# Shaping a minibinder for an ArsR/SmtB family transcription factor

The target is an ArsR/SmtB family transcription factor from Actinomycetes, or possibly one domain of it.

Target sequence: MHFIAGDWEQRPGVPQSLIRDRLAAIAEPGRFEMCRHLLGEPITTSELAKRMGVSEPQVSRHLKRLRQVGLVTSRREGRMIYHRLHPQLVLSLGSDVLTAIMR

Starting binder sequence: HYTVEDFLEFLAKISPKLKEIFEEALKEQGGKISRAFNLFELTVEDQDPEMLKRLDNDPEYEAFFDELLEAYENQ

In silico complex, binder last:
């Protein structure tokens, strides 16, 4: 199957700088591993730290970077804060890169 | 050199409301700095997303975030 340039020209434009920032954010090994845990049910900072064997401050640094590029959302439920990966944005990342290169 | 009190003063100079939000976040999170920052940023984003964007572009805010998290790493 060949991809047609016209199909990608009609997609909503994601700024190239945001695409690059998203790639940089997810390429860091700790953040890549964290995304594995963020893909499932919403999860707290504490549970992420426990699963990854790292400190809560380090998890918070990673989460902040992922939230800044829009790959992670956080939601407060009572006294707890839950985090989740945006699977649709991760799914589209490859095509976003290709579209940006073709421009 | 970076203390919570210094950070609260920094926030208050921008907006007394920002100081109040962080104080409440810190209290609600039992004094856990990283959790307080997470709740603070979520709360600020919900009420005034342009303010959170301003903070994220402020080098002094970024320094407070990094240094306070490092200082309290083992809470």
């Amino acid at each position: 199957m060949h991809f047609i340039a016209g199909d990608w020209e009609q997609r909503p434009g994601v700024p190239q700088s945001l695409i690059r920032d998203r790639l940089a954010a997810i390429a860091e090994p700790g953040r890549f591993e964290m995304c594995r845990h963020l893909l499932g049910e919403p999860i707290t900072t504490s549970e992420l730290a426990k699963r990854m064997g790292v400190s809560e401050p380090q998890v918070s640094r990673h989460l902040k970077r992922l939230r800044q590029v829009g790959l992670v959302t956080s939601r407060r439920e009572g006294r707890m804060i839950y985090h989740r990966l945006h699977p649709q944005l991760v799914l589209s990342l490859g095509s976003d890169v290709l579209t940006a290169i073709m421009r | 050199h970076y203390t919570v009190e210094d950070f609260l003063e920094f926030l208050a100079k921008i907006s007394p409301k920002l100081k109040e939000i962080f104080e409440e976040a810190l209290k609600e999170q039992g004094g856990k700095i990283s959790r307080a920052f997470n709740l603070f940023e979520l709360t600020v984003e919900d009420q005034d997303p342009e303010m959170l964007k301003r903070l994220d572009n402020d080098p002094e805010y970024e320094a407070f975030f990094d240094e306070l998290l490092e200082a309290y790493e083992n809470q």

All structures and binding outcomes here are computed predictions, not laboratory measurements.

## Around the target's basic side chains

Q: Assuming the binder variant Q29L + F65M were built, would it beat the starting design at binding the target?

A: Probably not; it is predicted to fall far short. The binder's Q29, in helix 2, hydrogen-bonds to the backbone of target R79, while its F65, in helix 5, rests against target R61 and K64. Leucine has no side-chain amide to offer, and methionine replaces a flat ring with a flexible chain. The candidate has no reliable bound structure, so either could be responsible.

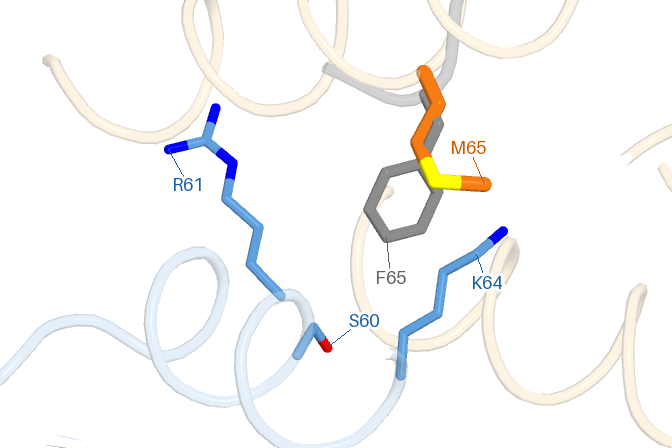
F65M near target S60, R61 and K64, with the old side chain gray, the new one orange and target residues blue. These views use one predicted model apiece and draw its polar contacts as dashes; the description keeps to bonds found in a majority of the models.

Q: L42E + F65Y: keep or toss, binding-wise?

A: Toss; predicted binding worsens sharply. In the working design, L42 of helix 3 lies against the target's strand residues S74 and R75. Glutamate puts a charge at that packing site, and tyrosine adds a hydroxyl to the ring beside target K64. The candidate's placement is too uncertain to show what either does.

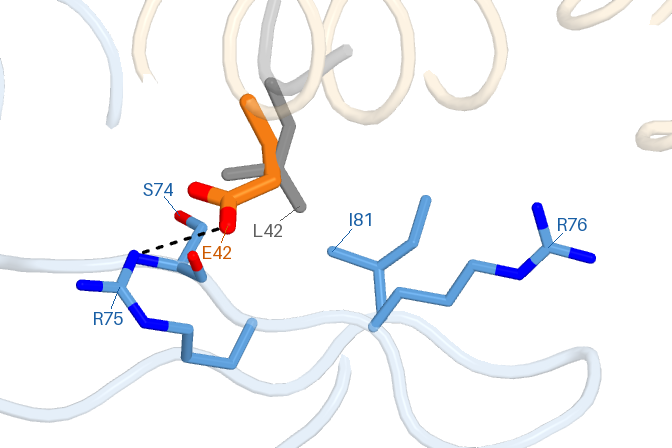
L42E beside target S74, R75, R76 and I81.

Q: If we introduce E28K + S34I + E41D + Y61M, should we expect the binder to improve?

A: No, expect a steep decline, with no dependable binding mode. Binder E28 forms a salt bridge with target R76, and binder E41 with target K64 and R67. Reversing one charge and shortening the other side chain plausibly disrupts these pairings. However, the candidate also adds bulk against target P57 and removes a ring that grazes target K64, so the cause stays open.

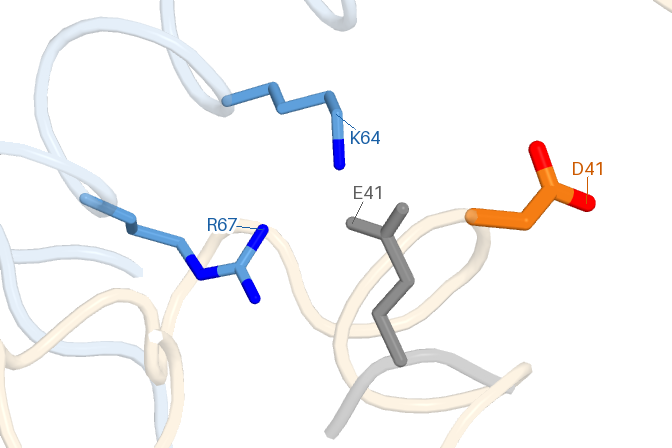
E41D, overlaid on the earlier design's pose, with target K64 and R67.

Q: Would an E28Y + D56L variant bind the target better than the working design?

A: Probably not; modelled binding is far poorer, and no clear complex emerges. Binder E28 pairs with target R76, and binder D56, in helix 4, with target K64. Both replacements are uncharged, which may leave those positive groups poorly compensated.

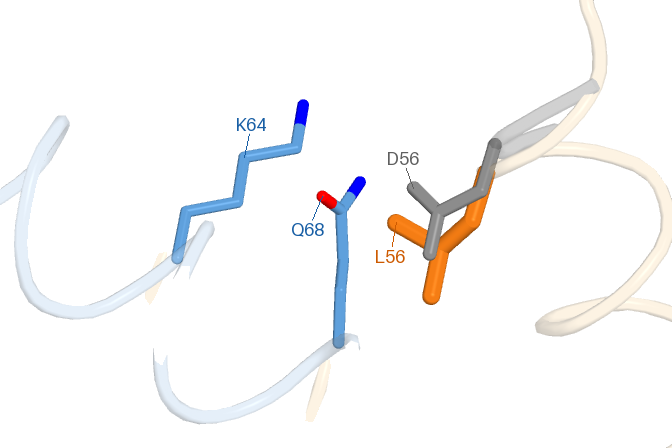
D56L near target K64 and Q68.

Q: For binding, is E28Y + F65W one to keep or toss?

A: Toss; the prediction is much worse and leaves the binder's position unresolved. The acid that meets target R76 is again removed, and tryptophan may be too large for the spot against target R61 and K64. E28Y has not appeared alone, so its share is unknown.

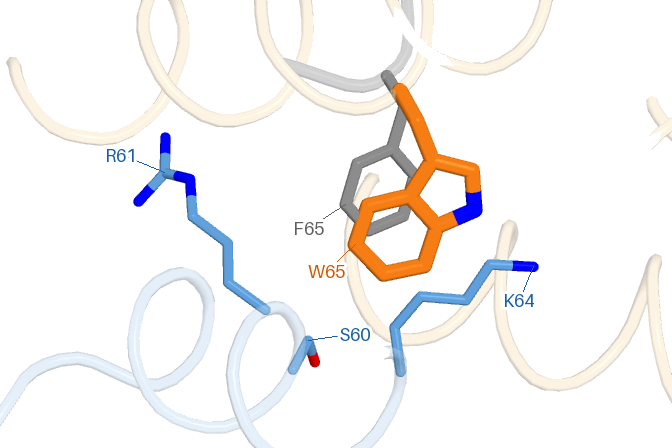
F65W with target S60, R61 and K64.

## Along helix 3 and around target P57

Q: Should we expect an improvement from S34A + R35K?

A: No, expect a decline. Binder S34 sits against target P57, whereas alanine only brushes target P57 and S60. Binder R35 makes a salt bridge with target E56, but lysine hydrogen-bonds to target S46 instead. Preserving a charge does not necessarily preserve its partner.

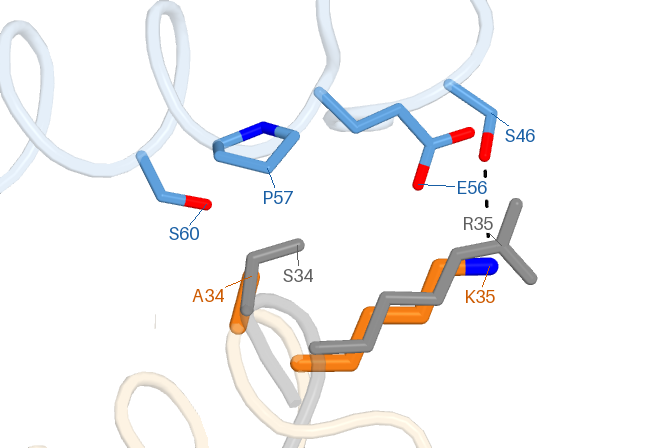
S34A + R35K among target S46, E56, P57 and S60.

Q: If S34A + N38M + N57Q + F65H were built, would it outdo the working design?

A: Probably not; it is predicted to trail badly, with no trustworthy placement. Beforehand, binder S34, N38 and F65 lean on target P57, I81 and the R61/K64 pair, respectively, while binder N57 has no consistent partner. The smaller, more polar histidine may pack less well than phenylalanine, but the four effects cannot be separated.

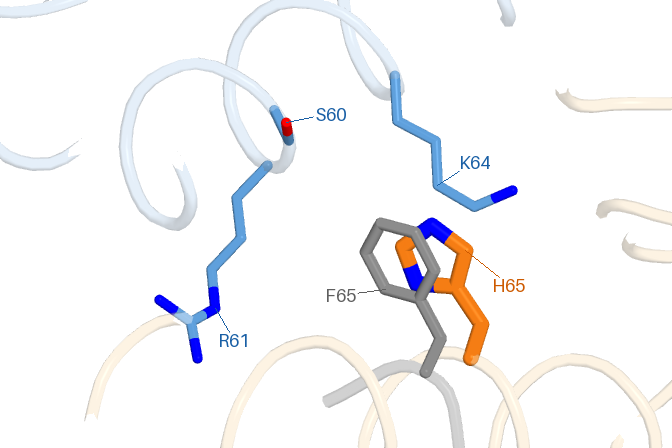
F65H, superimposed on the earlier design's pose, near target S60, R61 and K64.

Q: Q29Y + L69F: keep or toss?

A: Toss; computed binding drops steeply. Binder Q29 bonds to the backbone at target R79, and binder L69, in helix 5, nestles against target P57 and R61. Aromatic rings may crowd either site, though the candidate gives no credible complex in which to check.

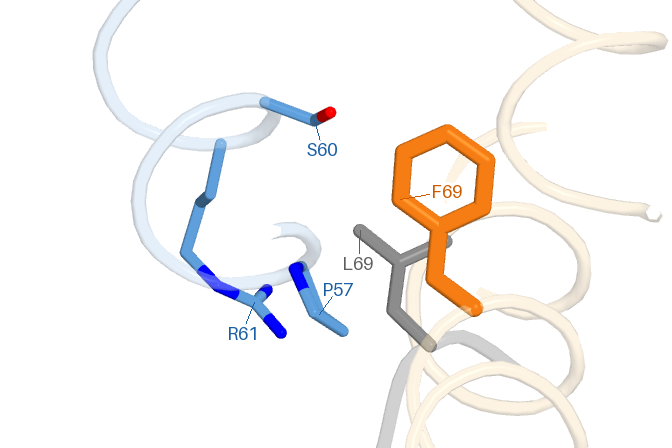
L69F beside target P57, S60 and R61.

Q: If we introduce N38Q + L39A, should binding improve?

A: Yes, improvement is expected, and this becomes the working design. Both original helix 3 residues lie against target I81. Glutamine, one carbon longer than asparagine, hydrogen-bonds to target T45, while the small alanine only skims target R76 and I81. Nearby, binder T43 gains a hydrogen bond to target R76, and binder L42 loses contact with target R75. Added reach and reduced bulk may together let the helix settle more favorably.

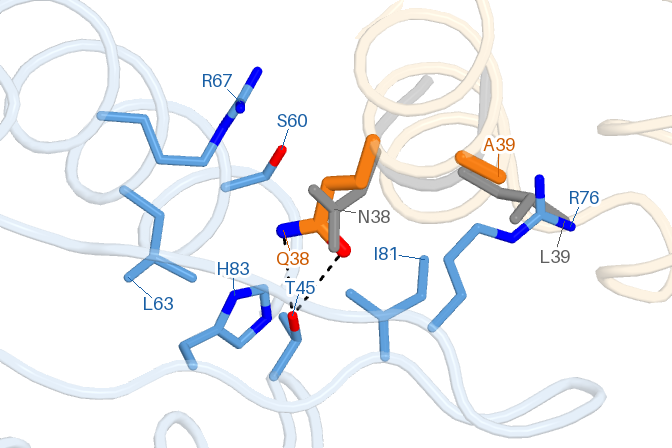
N38Q + L39A with surrounding target residues, including T45, S60, R76 and I81.

Q: Assuming E41S + L42I were made, would it beat the new working design?

A: Probably not; it is predicted to fall well behind. Serine is short and neutral, and it merely grazes target R67 where glutamate bridges both K64 and R67. The binder's D56 also loses its salt bridge to target K64, although its E62 gains one. Isoleucine keeps leucine's contacts with target S74 and I81, trading R76 for R75. The lost charge pairs seem the likelier cause.

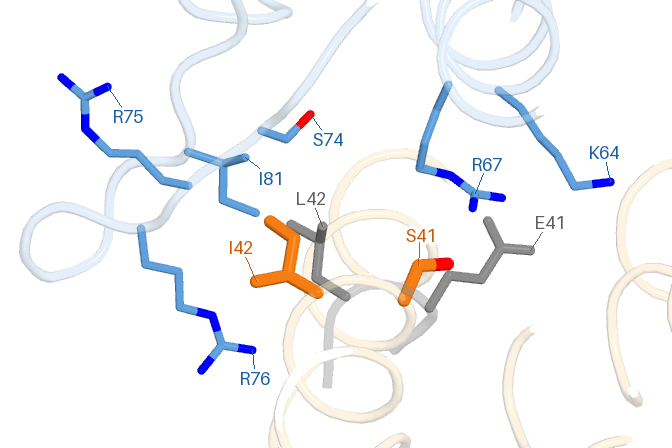
E41S + L42I with target K64, R67, S74, R75, R76 and I81.

## The target helix bearing R61, K64 and R67

Q: F65Y + D66E: keep or toss, as far as binding goes?

A: Keep; predicted binding improves, and both join the working design. Binder D66 hardly reaches target R61, but the longer glutamate forms a salt bridge with it. Tyrosine stays against target K64 while giving up phenylalanine's packing with R61. The new bridge is a plausible source of the gain, though it is not isolated. Since tyrosine is tolerated here, suspicion in the earlier L42E + F65Y candidate shifts toward L42E.

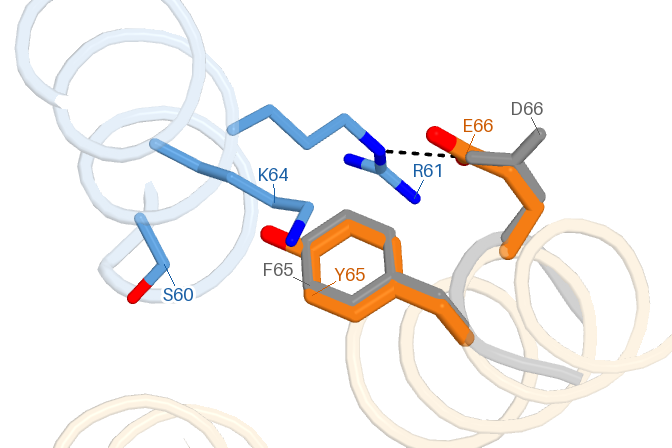
F65Y + D66E beside target S60, R61 and K64.

Q: Should we expect E41R + E66Y to make a better binder?

A: No, expect a large decline and no well-defined complex. Binder E41 bridges target K64 and R67, and binder E66 bridges target R61. Arginine would face like charges and tyrosine is neutral, so the pair probably undermines the attraction to this basic helix.

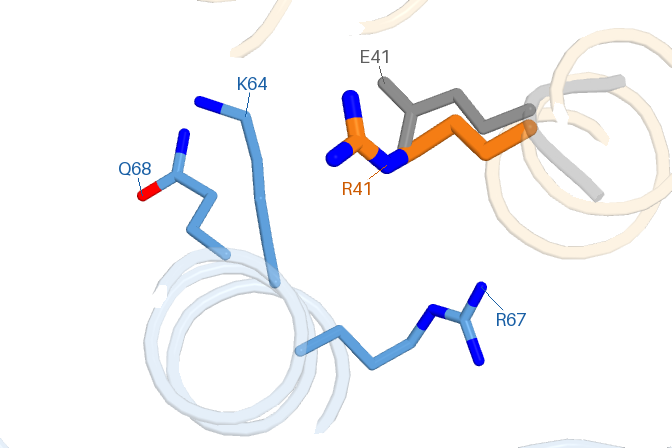
E41R near target K64, R67 and Q68.

Q: Would a candidate carrying A39P + L42Y + D56N + L69F surpass the working design?

A: Probably not; its computed binding is far worse and its placement unreliable. Proline could distort helix 3 where alanine lightly meets target R76 and I81. Asparagine removes a charge paired with target K64. Rings also replace two leucines, one against target S74 and R76, the other against target P57 and R61. Any of these could contribute.

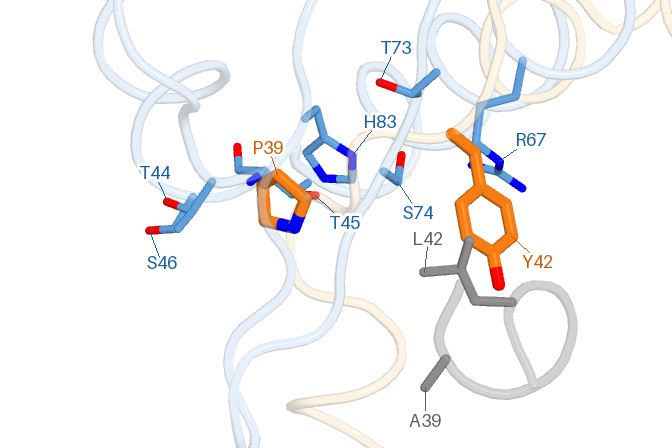
A39P and L42Y, overlaid on the earlier design's pose, with target residues including T45, R67, S74 and H83.

Q: S34D + E41S: worth keeping for binding, or one to toss?

A: Toss; modelled binding deteriorates greatly, leaving no convincing bound arrangement. Aspartate brings a charge to the small site against target P57, and E41S again removes the acid shared by target K64 and R67. The repetition suggests that this acid matters, without proving it.

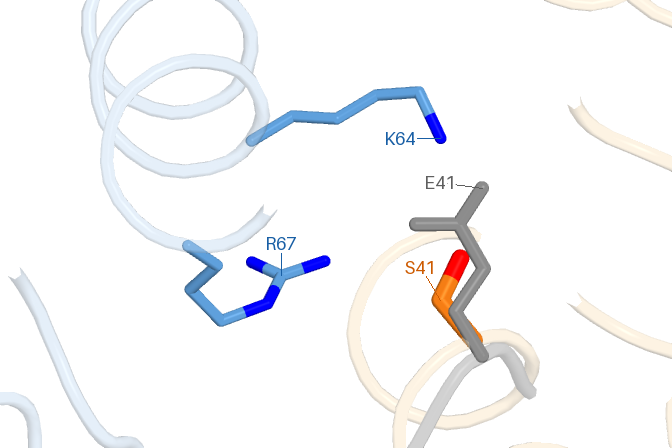
E41S, placed on the earlier design's pose, with target K64 and R67.

Q: If we introduce Y61W + L69F, should we expect a gain?

A: No, expect a major loss. Binder position 61 has only a glancing contact with target K64, whichever ring it carries. At binder position 69, phenylalanine lies against target S60 and R61 rather than leucine's P57 and R61. Binder E73 loses its salt bridge to target R61, and binder E28 its packing with target R79, although binder L42 gains contact with target I81. The larger rings may be nudging the binder out of alignment.

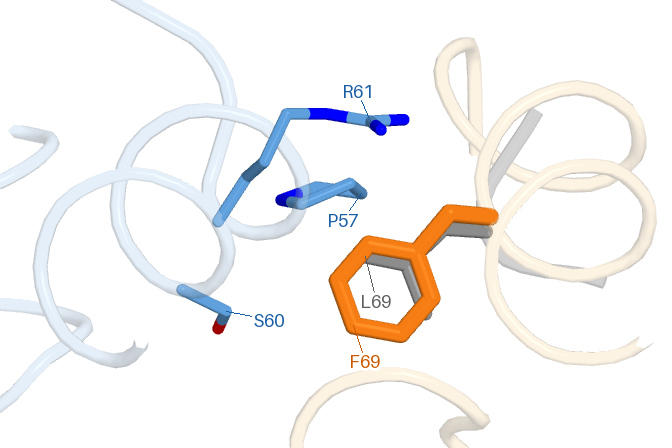
L69F with target P57, S60 and R61.

## Helix 3 and the loop leading into it

Q: Assuming H1M + K32N + R35L + L42I were built, would it bind better than the working design?

A: Most likely, yes; predicted binding improves, and all four are carried forward. In the binder's loop, K32 has no lasting partner, but asparagine hydrogen-bonds to target E56. R35L gives up a salt bridge to that same residue and instead packs against target T45, so the two substitutions may complement each other. Isoleucine retains leucine's contacts with target S74 and R76, and binder A39 now rests on target R76. Binder position 1 makes no steady contact before or after. No single substitution can claim the gain.

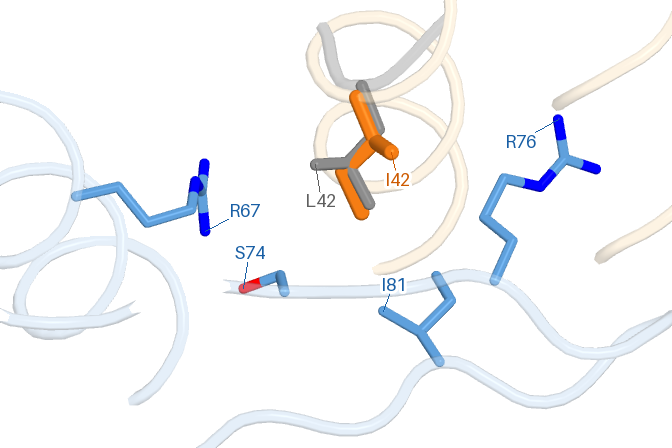
L42I beside target R67, S74, R76 and I81.

## The whole interface

The best design combines H1M + K32N + R35L + N38Q + L39A + L42I + F65Y + D66E and is predicted to bind far better than the start, with a confidently modelled interface.

Final sequence: MYTVEDFLEFLAKISPKLKEIFEEALKEQGGNISLAFQAFEITVEDQDPEMLKRLDNDPEYEAFYEELLEAYENQ

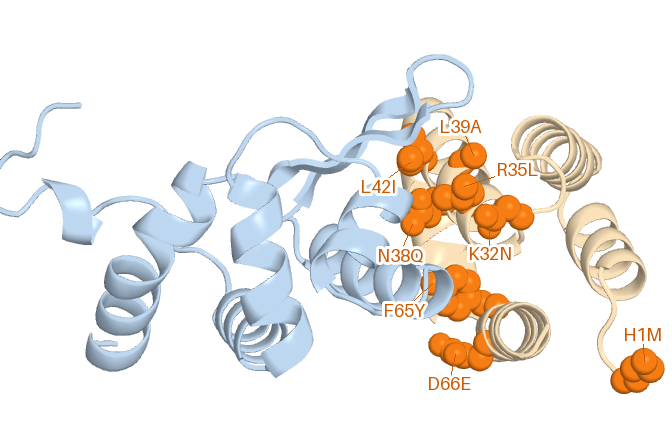
The whole final complex, with the target pale blue, the binder pale orange and side chains that differ from the start as orange spheres.

The predictions favor a binder that meets this target's basic residues with acids: E41 for target K64 and R67, D56 for target K64, E66 and E73 for target R61, and E28 for target R76. Neutral polar residues add hydrogen bonds: Q29 to the target's R79 backbone, N32 to its E56, Q38 to its T45 and S60, and T43 to its R76.

For packing, the predictions favor small side chains at binder positions 34 and 39, leucine at 35 and 69, leucine or isoleucine at 42, and tyrosine or phenylalanine at 65.

They disfavor candidates that shorten, neutralize or reverse the binder's E41, remove its acids at 28 or 56, replace Q29 with leucine or tyrosine, put a charge or ring at 42, or place phenylalanine at 69. Because the substitutions all come in combinations, these preferences are inferred from patterns across candidates.